Editing an antibody Fv against PufQ

The target was protein PufQ from Rhodovulum sulfidophilum: MTDQTSDVHMVRGHRPPKAEFMVYFTIIFIAALPLAFIASFLAMVRQGDLKTKGPIARAWSQARIITPMIFSA

The starting Fv, numbered sequentially along each chain: VH: QVQLVQSGAEVKKPGASVKVSCKAFGYTFTLNISHWVRQAPGQGLEWVGWIYPGKGRTNYAQKFQGRVTMTRDTSISTAYMELSRLRSDDTAVYYCARNSVFTLKAEIWGQGTMVTVSS VL: DIQMTQSPSSVSASVGDRVTIACRASESIDGEVNWYQQRPGKAPQLLIYADDILASGVPSRFSGSGSGTDFTLTINSLQPEDFATYYCQQVTSNQWTFGGGTKLEIK

All structures and outcomes here are computed predictions, not laboratory measurements.

Step 1. Heavy-chain I33F with light-chain D51A/N94R was a predicted improvement on the starting design. The larger, aromatic F33 in CDR-H1 kept isoleucine's contact with target M69 and also reached I66. In the light chain, R94 gained contact with target S72, while A51 lost the salt bridge to target K53 and D30 formed one instead. Fuller hydrophobic contact may have helped, but no edit was tested alone. All three were carried forward.

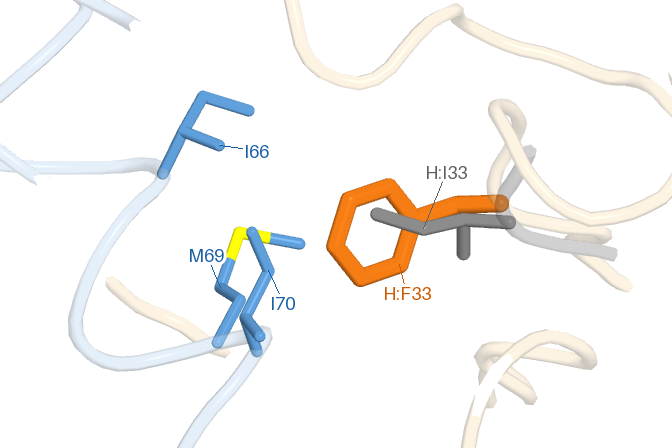
Heavy-chain I33F near target I66, M69 and I70, with the old side chain gray, the new one orange and target residues blue. Here and below, any dashes link polar atoms that lie close in one sampled model; the text follows the consensus of the predictions, so the two can differ.

Step 2. Following heavy-chain Y52F/T103W and light-chain E32Y/V33L, predicted binding was reduced. Light-chain E32 had made a salt bridge to target K53 and a hydrogen bond to S61, and heavy-chain Y52 had rested against target I70. The variant could not be placed reliably, so its contacts were unknown. Losing the charge or crowding CDR-H3 with tryptophan may have hurt, and the edits were dropped.

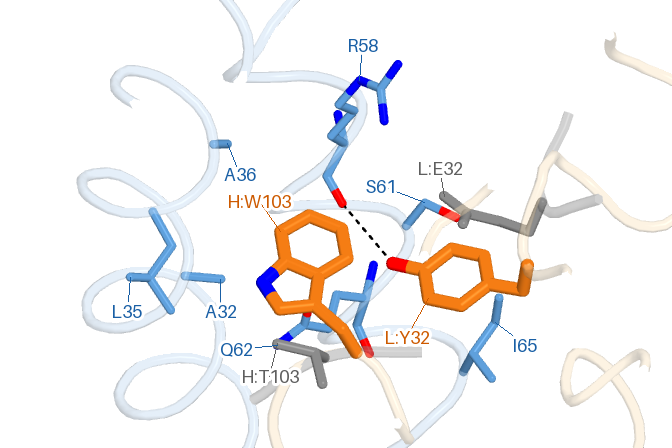
Light-chain E32Y and heavy-chain T103W near target L35, R58, S61, Q62 and I65.

Step 3. With heavy-chain E107D, binding was expected to improve. Neither acid made a lasting target contact from this CDR-H3 position. Elsewhere, heavy-chain K55 gained a hydrogen bond to target Y24, heavy-chain V101 met target I28, and light-chain S93 bonded to the backbone of target I65. The shorter side chain may have acted indirectly by adjusting the loop. The edit was kept.

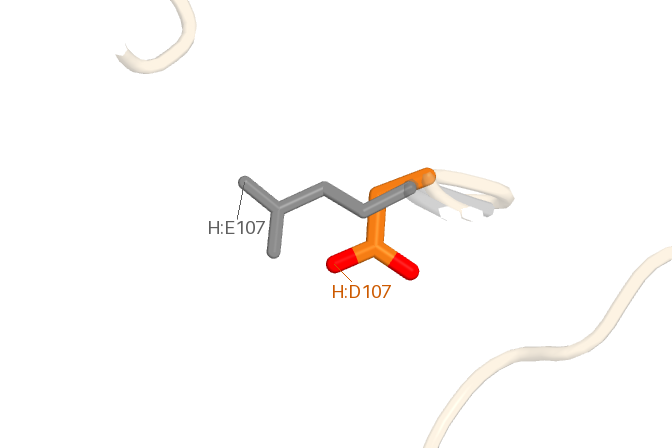
Heavy-chain E107D, with no target residue close enough to draw.

Step 4. In the variant with heavy-chain K55A and light-chain I53N/T92D, predicted recognition was far poorer than in the best design so far. The edits removed the lysine that bonded to target E20 and Y24, replaced the isoleucine lying against target R58, and added a charge near target I65. No dependable pose emerged to show which mattered, and none was kept.

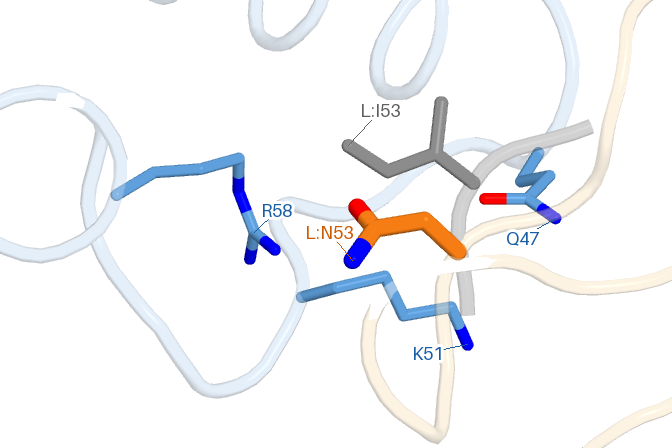
Light-chain I53N near target Q47, K51 and R58.

Step 5. Heavy-chain F33V/K55I/N99E with light-chain W96Y was tried; modelled binding dropped sharply. Heavy-chain F33 had covered target I66, M69 and I70, and light-chain W96 had also met M69. Shrinking both, removing the lysine's charge and putting an acid near hydrophobic target I66 were all plausible costs, though the new pose was too uncertain to tell. The set was discarded.

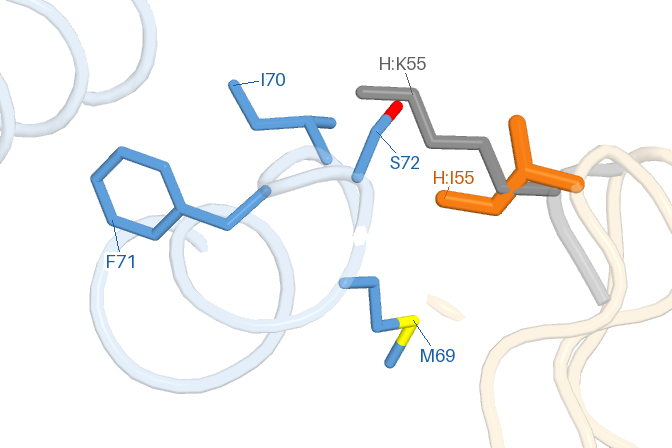
Heavy-chain K55I near target M69, I70, F71 and S72, with the old binder laid onto the new pose.

Step 6. Heavy-chain T103N/A106L with light-chain T92D/R94Y brought essentially no predicted change. In the light chain, D92 formed a salt bridge with target R64, where threonine had only grazed I65, and Y94 reached target M69. The heavy-chain edits added no contacts of their own, and heavy-chain F33 lost target I66. Gains and losses may have cancelled, and the step 3 design stayed.

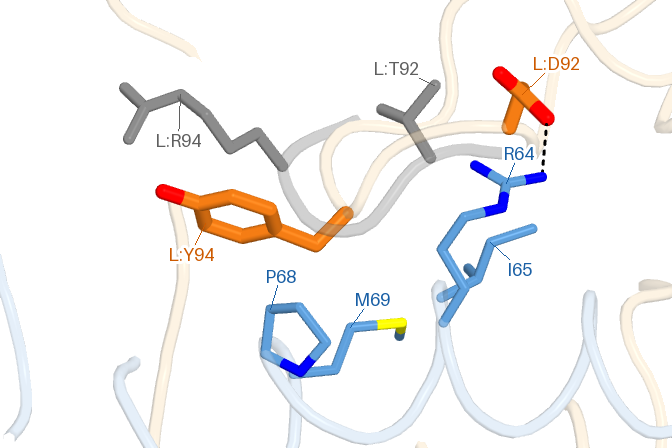
Light-chain T92D/R94Y near target R64, I65, P68 and M69.

Step 7. Following heavy-chain K55A/F102Y and light-chain V33L/Q95P, computed binding was reduced. Heavy-chain F102 had lain against target I28 and A31, a nonpolar surface that may not suit tyrosine's hydroxyl. The lysine's bonds were also removed, whereas neither light-chain residue had made steady contact. Without a trustworthy pose the cause remained open, and the edits were dropped.

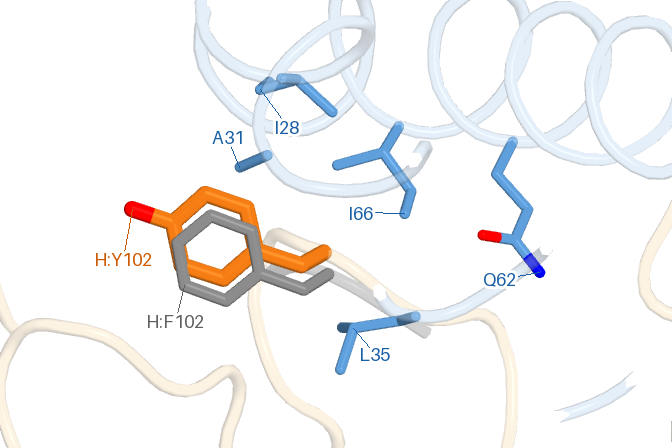
Heavy-chain F102Y near target I28, A31 and L35.

Step 8. With light-chain I53N alone, binding was expected to be compromised. Isoleucine in CDR-L2 had leaned on target R58, while the more polar asparagine only brushed A39, K51 and R58. Heavy-chain V101 and F102 also lost target I28, and light-chain D30 lost its salt bridge to target R64. New polar contacts elsewhere apparently did not compensate, and isoleucine stayed.

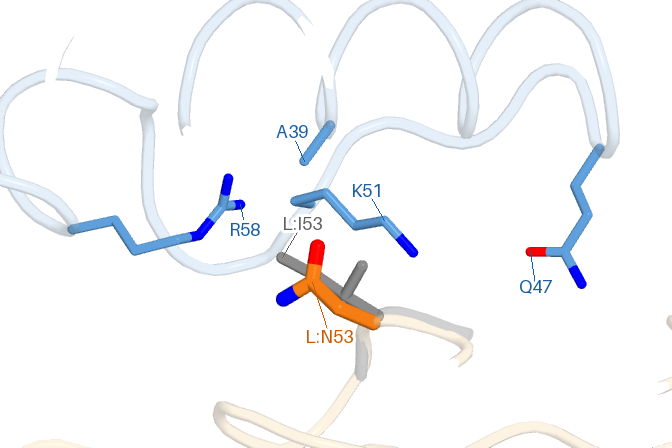
Light-chain I53N near target A39, Q47, K51 and R58.

Step 9. In the heavy-chain K55A variant, predicted recognition about equalled that of the best design so far. Alanine gave up the salt bridge to target E20 and the hydrogen bond to Y24, while nearby heavy-chain R57 exchanged a backbone bond at target P68 for bonds at I70 and S72. This may have offset the loss, and it suggested that K55A alone did not explain steps 4 and 7. The edit was not kept.

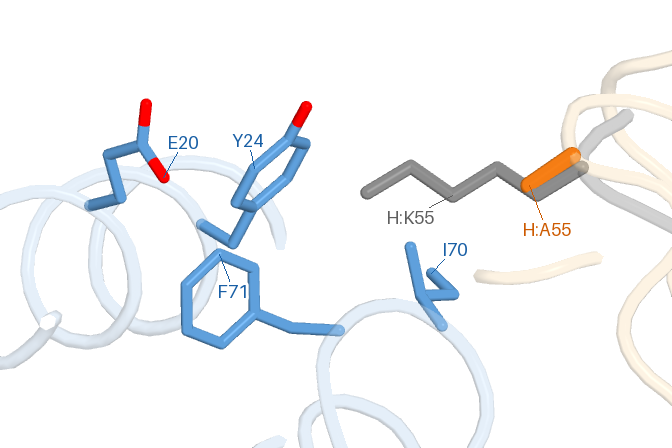
Heavy-chain K55A near target E20, Y24, I70 and F71.

Step 10. Heavy-chain K105R was tried; modelled binding held about steady. Lysine had made no lasting contact from this CDR-H3 position, and arginine only skimmed target Q62. Keeping the same charge at the interface's edge seemed to matter little, and the edit was not adopted.

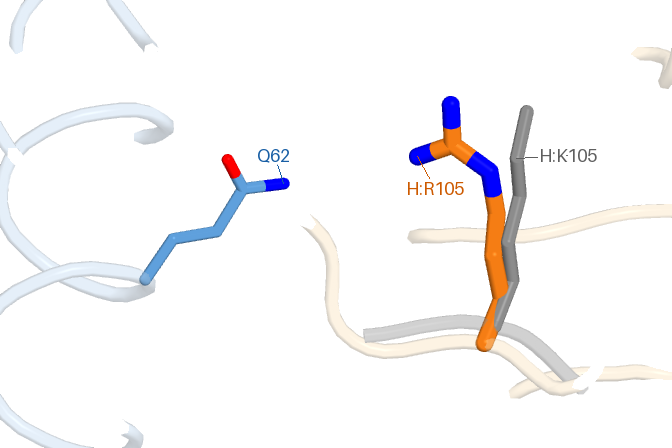
Heavy-chain K105R near target Q62.

Step 11. Heavy-chain K55A with light-chain I53E/T92D/Q95P was a large predicted regression. The lysine that paired with target E20 was gone, and glutamate replaced the isoleucine against target R58. Although acids might seem suited to target R58 and R64, no reliable pose was found, so contacts could not explain the result. The edits were discarded.

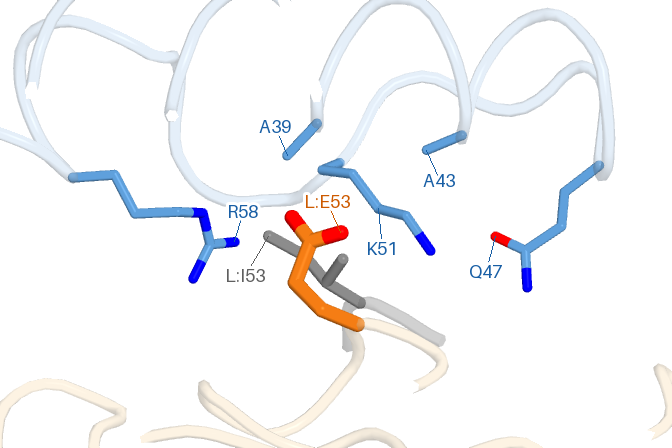
Light-chain I53E near target Q47, K51 and R58.

Step 12. Following heavy-chain Y52F/K55A and light-chain I29V/I53E, predicted binding was probably reduced. Light-chain E53 stayed against target R58 and added a salt bridge to it, while light-chain V29 made no steady contact. Heavy-chain F52 retained target I70, but heavy-chain A55 lost the bonds to target E20 and Y24. A new charge pair thus did not guarantee a gain, and the set was dropped.

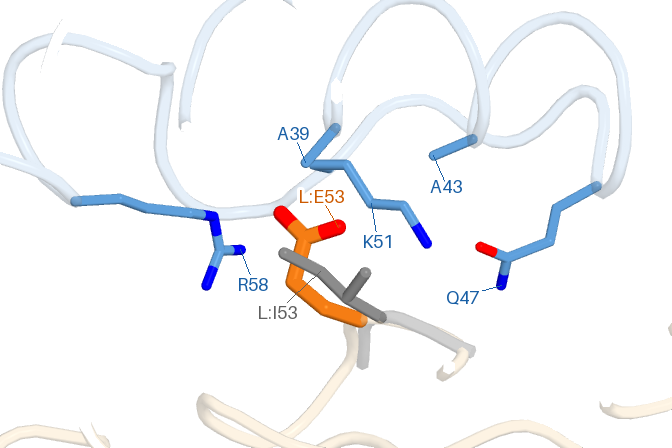
Light-chain I53E near target A39, A43 and R58.

Step 13. With heavy-chain F102W, binding was expected to weaken. Tryptophan kept target I28 and A31 and added L35, but heavy-chain F33, K55 and R57 lost contacts with target I66, Y24 and P68, respectively. The bulkier ring may have shifted the other loops' fit. Phenylalanine was retained.

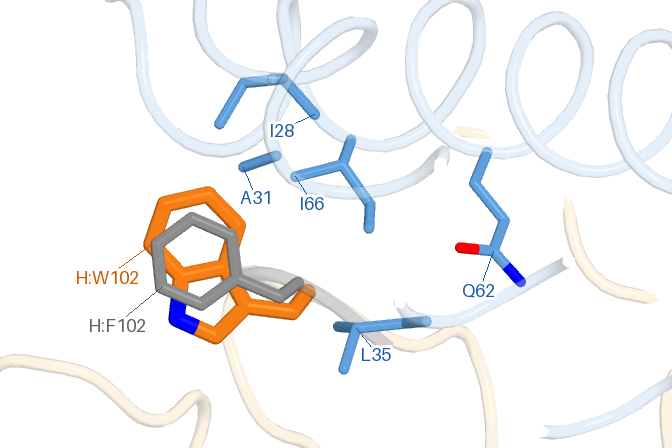
Heavy-chain F102W near target I28, A31, L35 and I66.

Step 14. In the variant with heavy-chain K105Y and light-chain I53N/T92D/Q95P, predicted recognition improved over the best design so far. Light-chain N53 replaced nonpolar contact with a hydrogen bond to target R58, and light-chain D92 formed a salt bridge with target R64. Heavy-chain Y105 and light-chain P95, like their predecessors, made no steady contact. Since I53N had hurt alone, its effect apparently depended on the accompanying edits, and none could take sole credit. All four were kept.

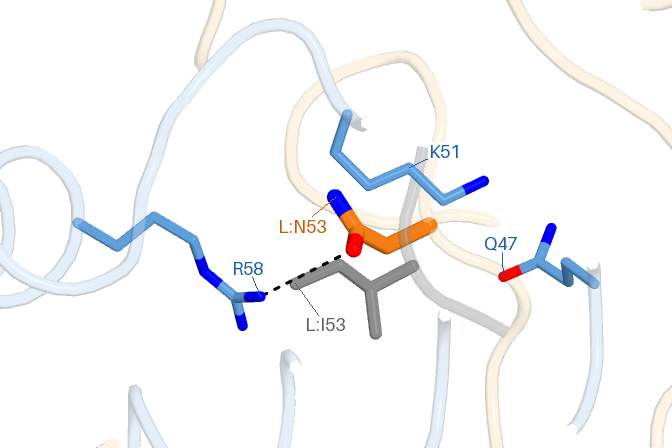
Light-chain I53N beside target Q47, K51 and R58.

The step 14 design was the best overall, predicted to be far better than the start, with moderate confidence in its interface. It carried heavy-chain I33F/K105Y/E107D and light-chain D51A/I53N/T92D/N94R/Q95P: VH: QVQLVQSGAEVKKPGASVKVSCKAFGYTFTLNFSHWVRQAPGQGLEWVGWIYPGKGRTNYAQKFQGRVTMTRDTSISTAYMELSRLRSDDTAVYYCARNSVFTLYADIWGQGTMVTVSS VL: DIQMTQSPSSVSASVGDRVTIACRASESIDGEVNWYQQRPGKAPQLLIYAADNLASGVPSRFSGSGSGTDFTLTINSLQPEDFATYYCQQVDSRPWTFGGGTKLEIK

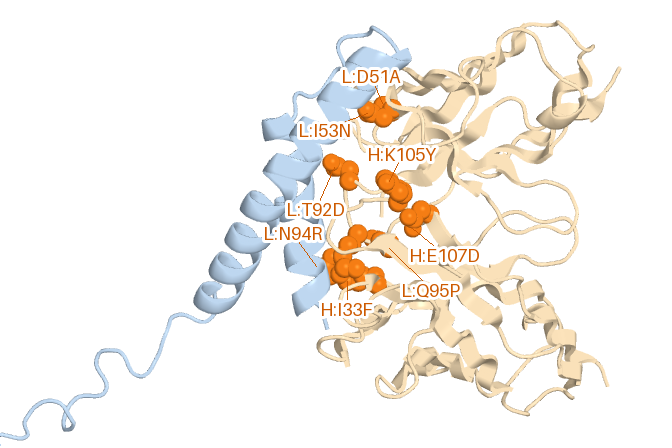
The final complex, with the target pale blue, the binder pale orange and side chains that differ from the start as orange spheres.

The predictions favored aromatic side chains around target I66, M69 and I70, supplied by heavy-chain F33, W50 and Y52 and light-chain W96, with aliphatic heavy-chain V101 and L104 alongside. Against target A31 and L35, they preferred phenylalanine to tryptophan at heavy-chain 102. The favored design met the target's basic residues with light-chain acids, D30 and E32 at target K53 and D92 at target R64, and used the shorter acid at heavy-chain 107 despite its lack of direct contact.

The predictions disfavored light-chain I53N on its own, as well as the sets that removed the charge of light-chain E32 or shrank the aromatics around target M69. They also favored keeping heavy-chain K55 opposite target E20: alanine was tolerated alone, but every combination that replaced this lysine fared worse or probably worse.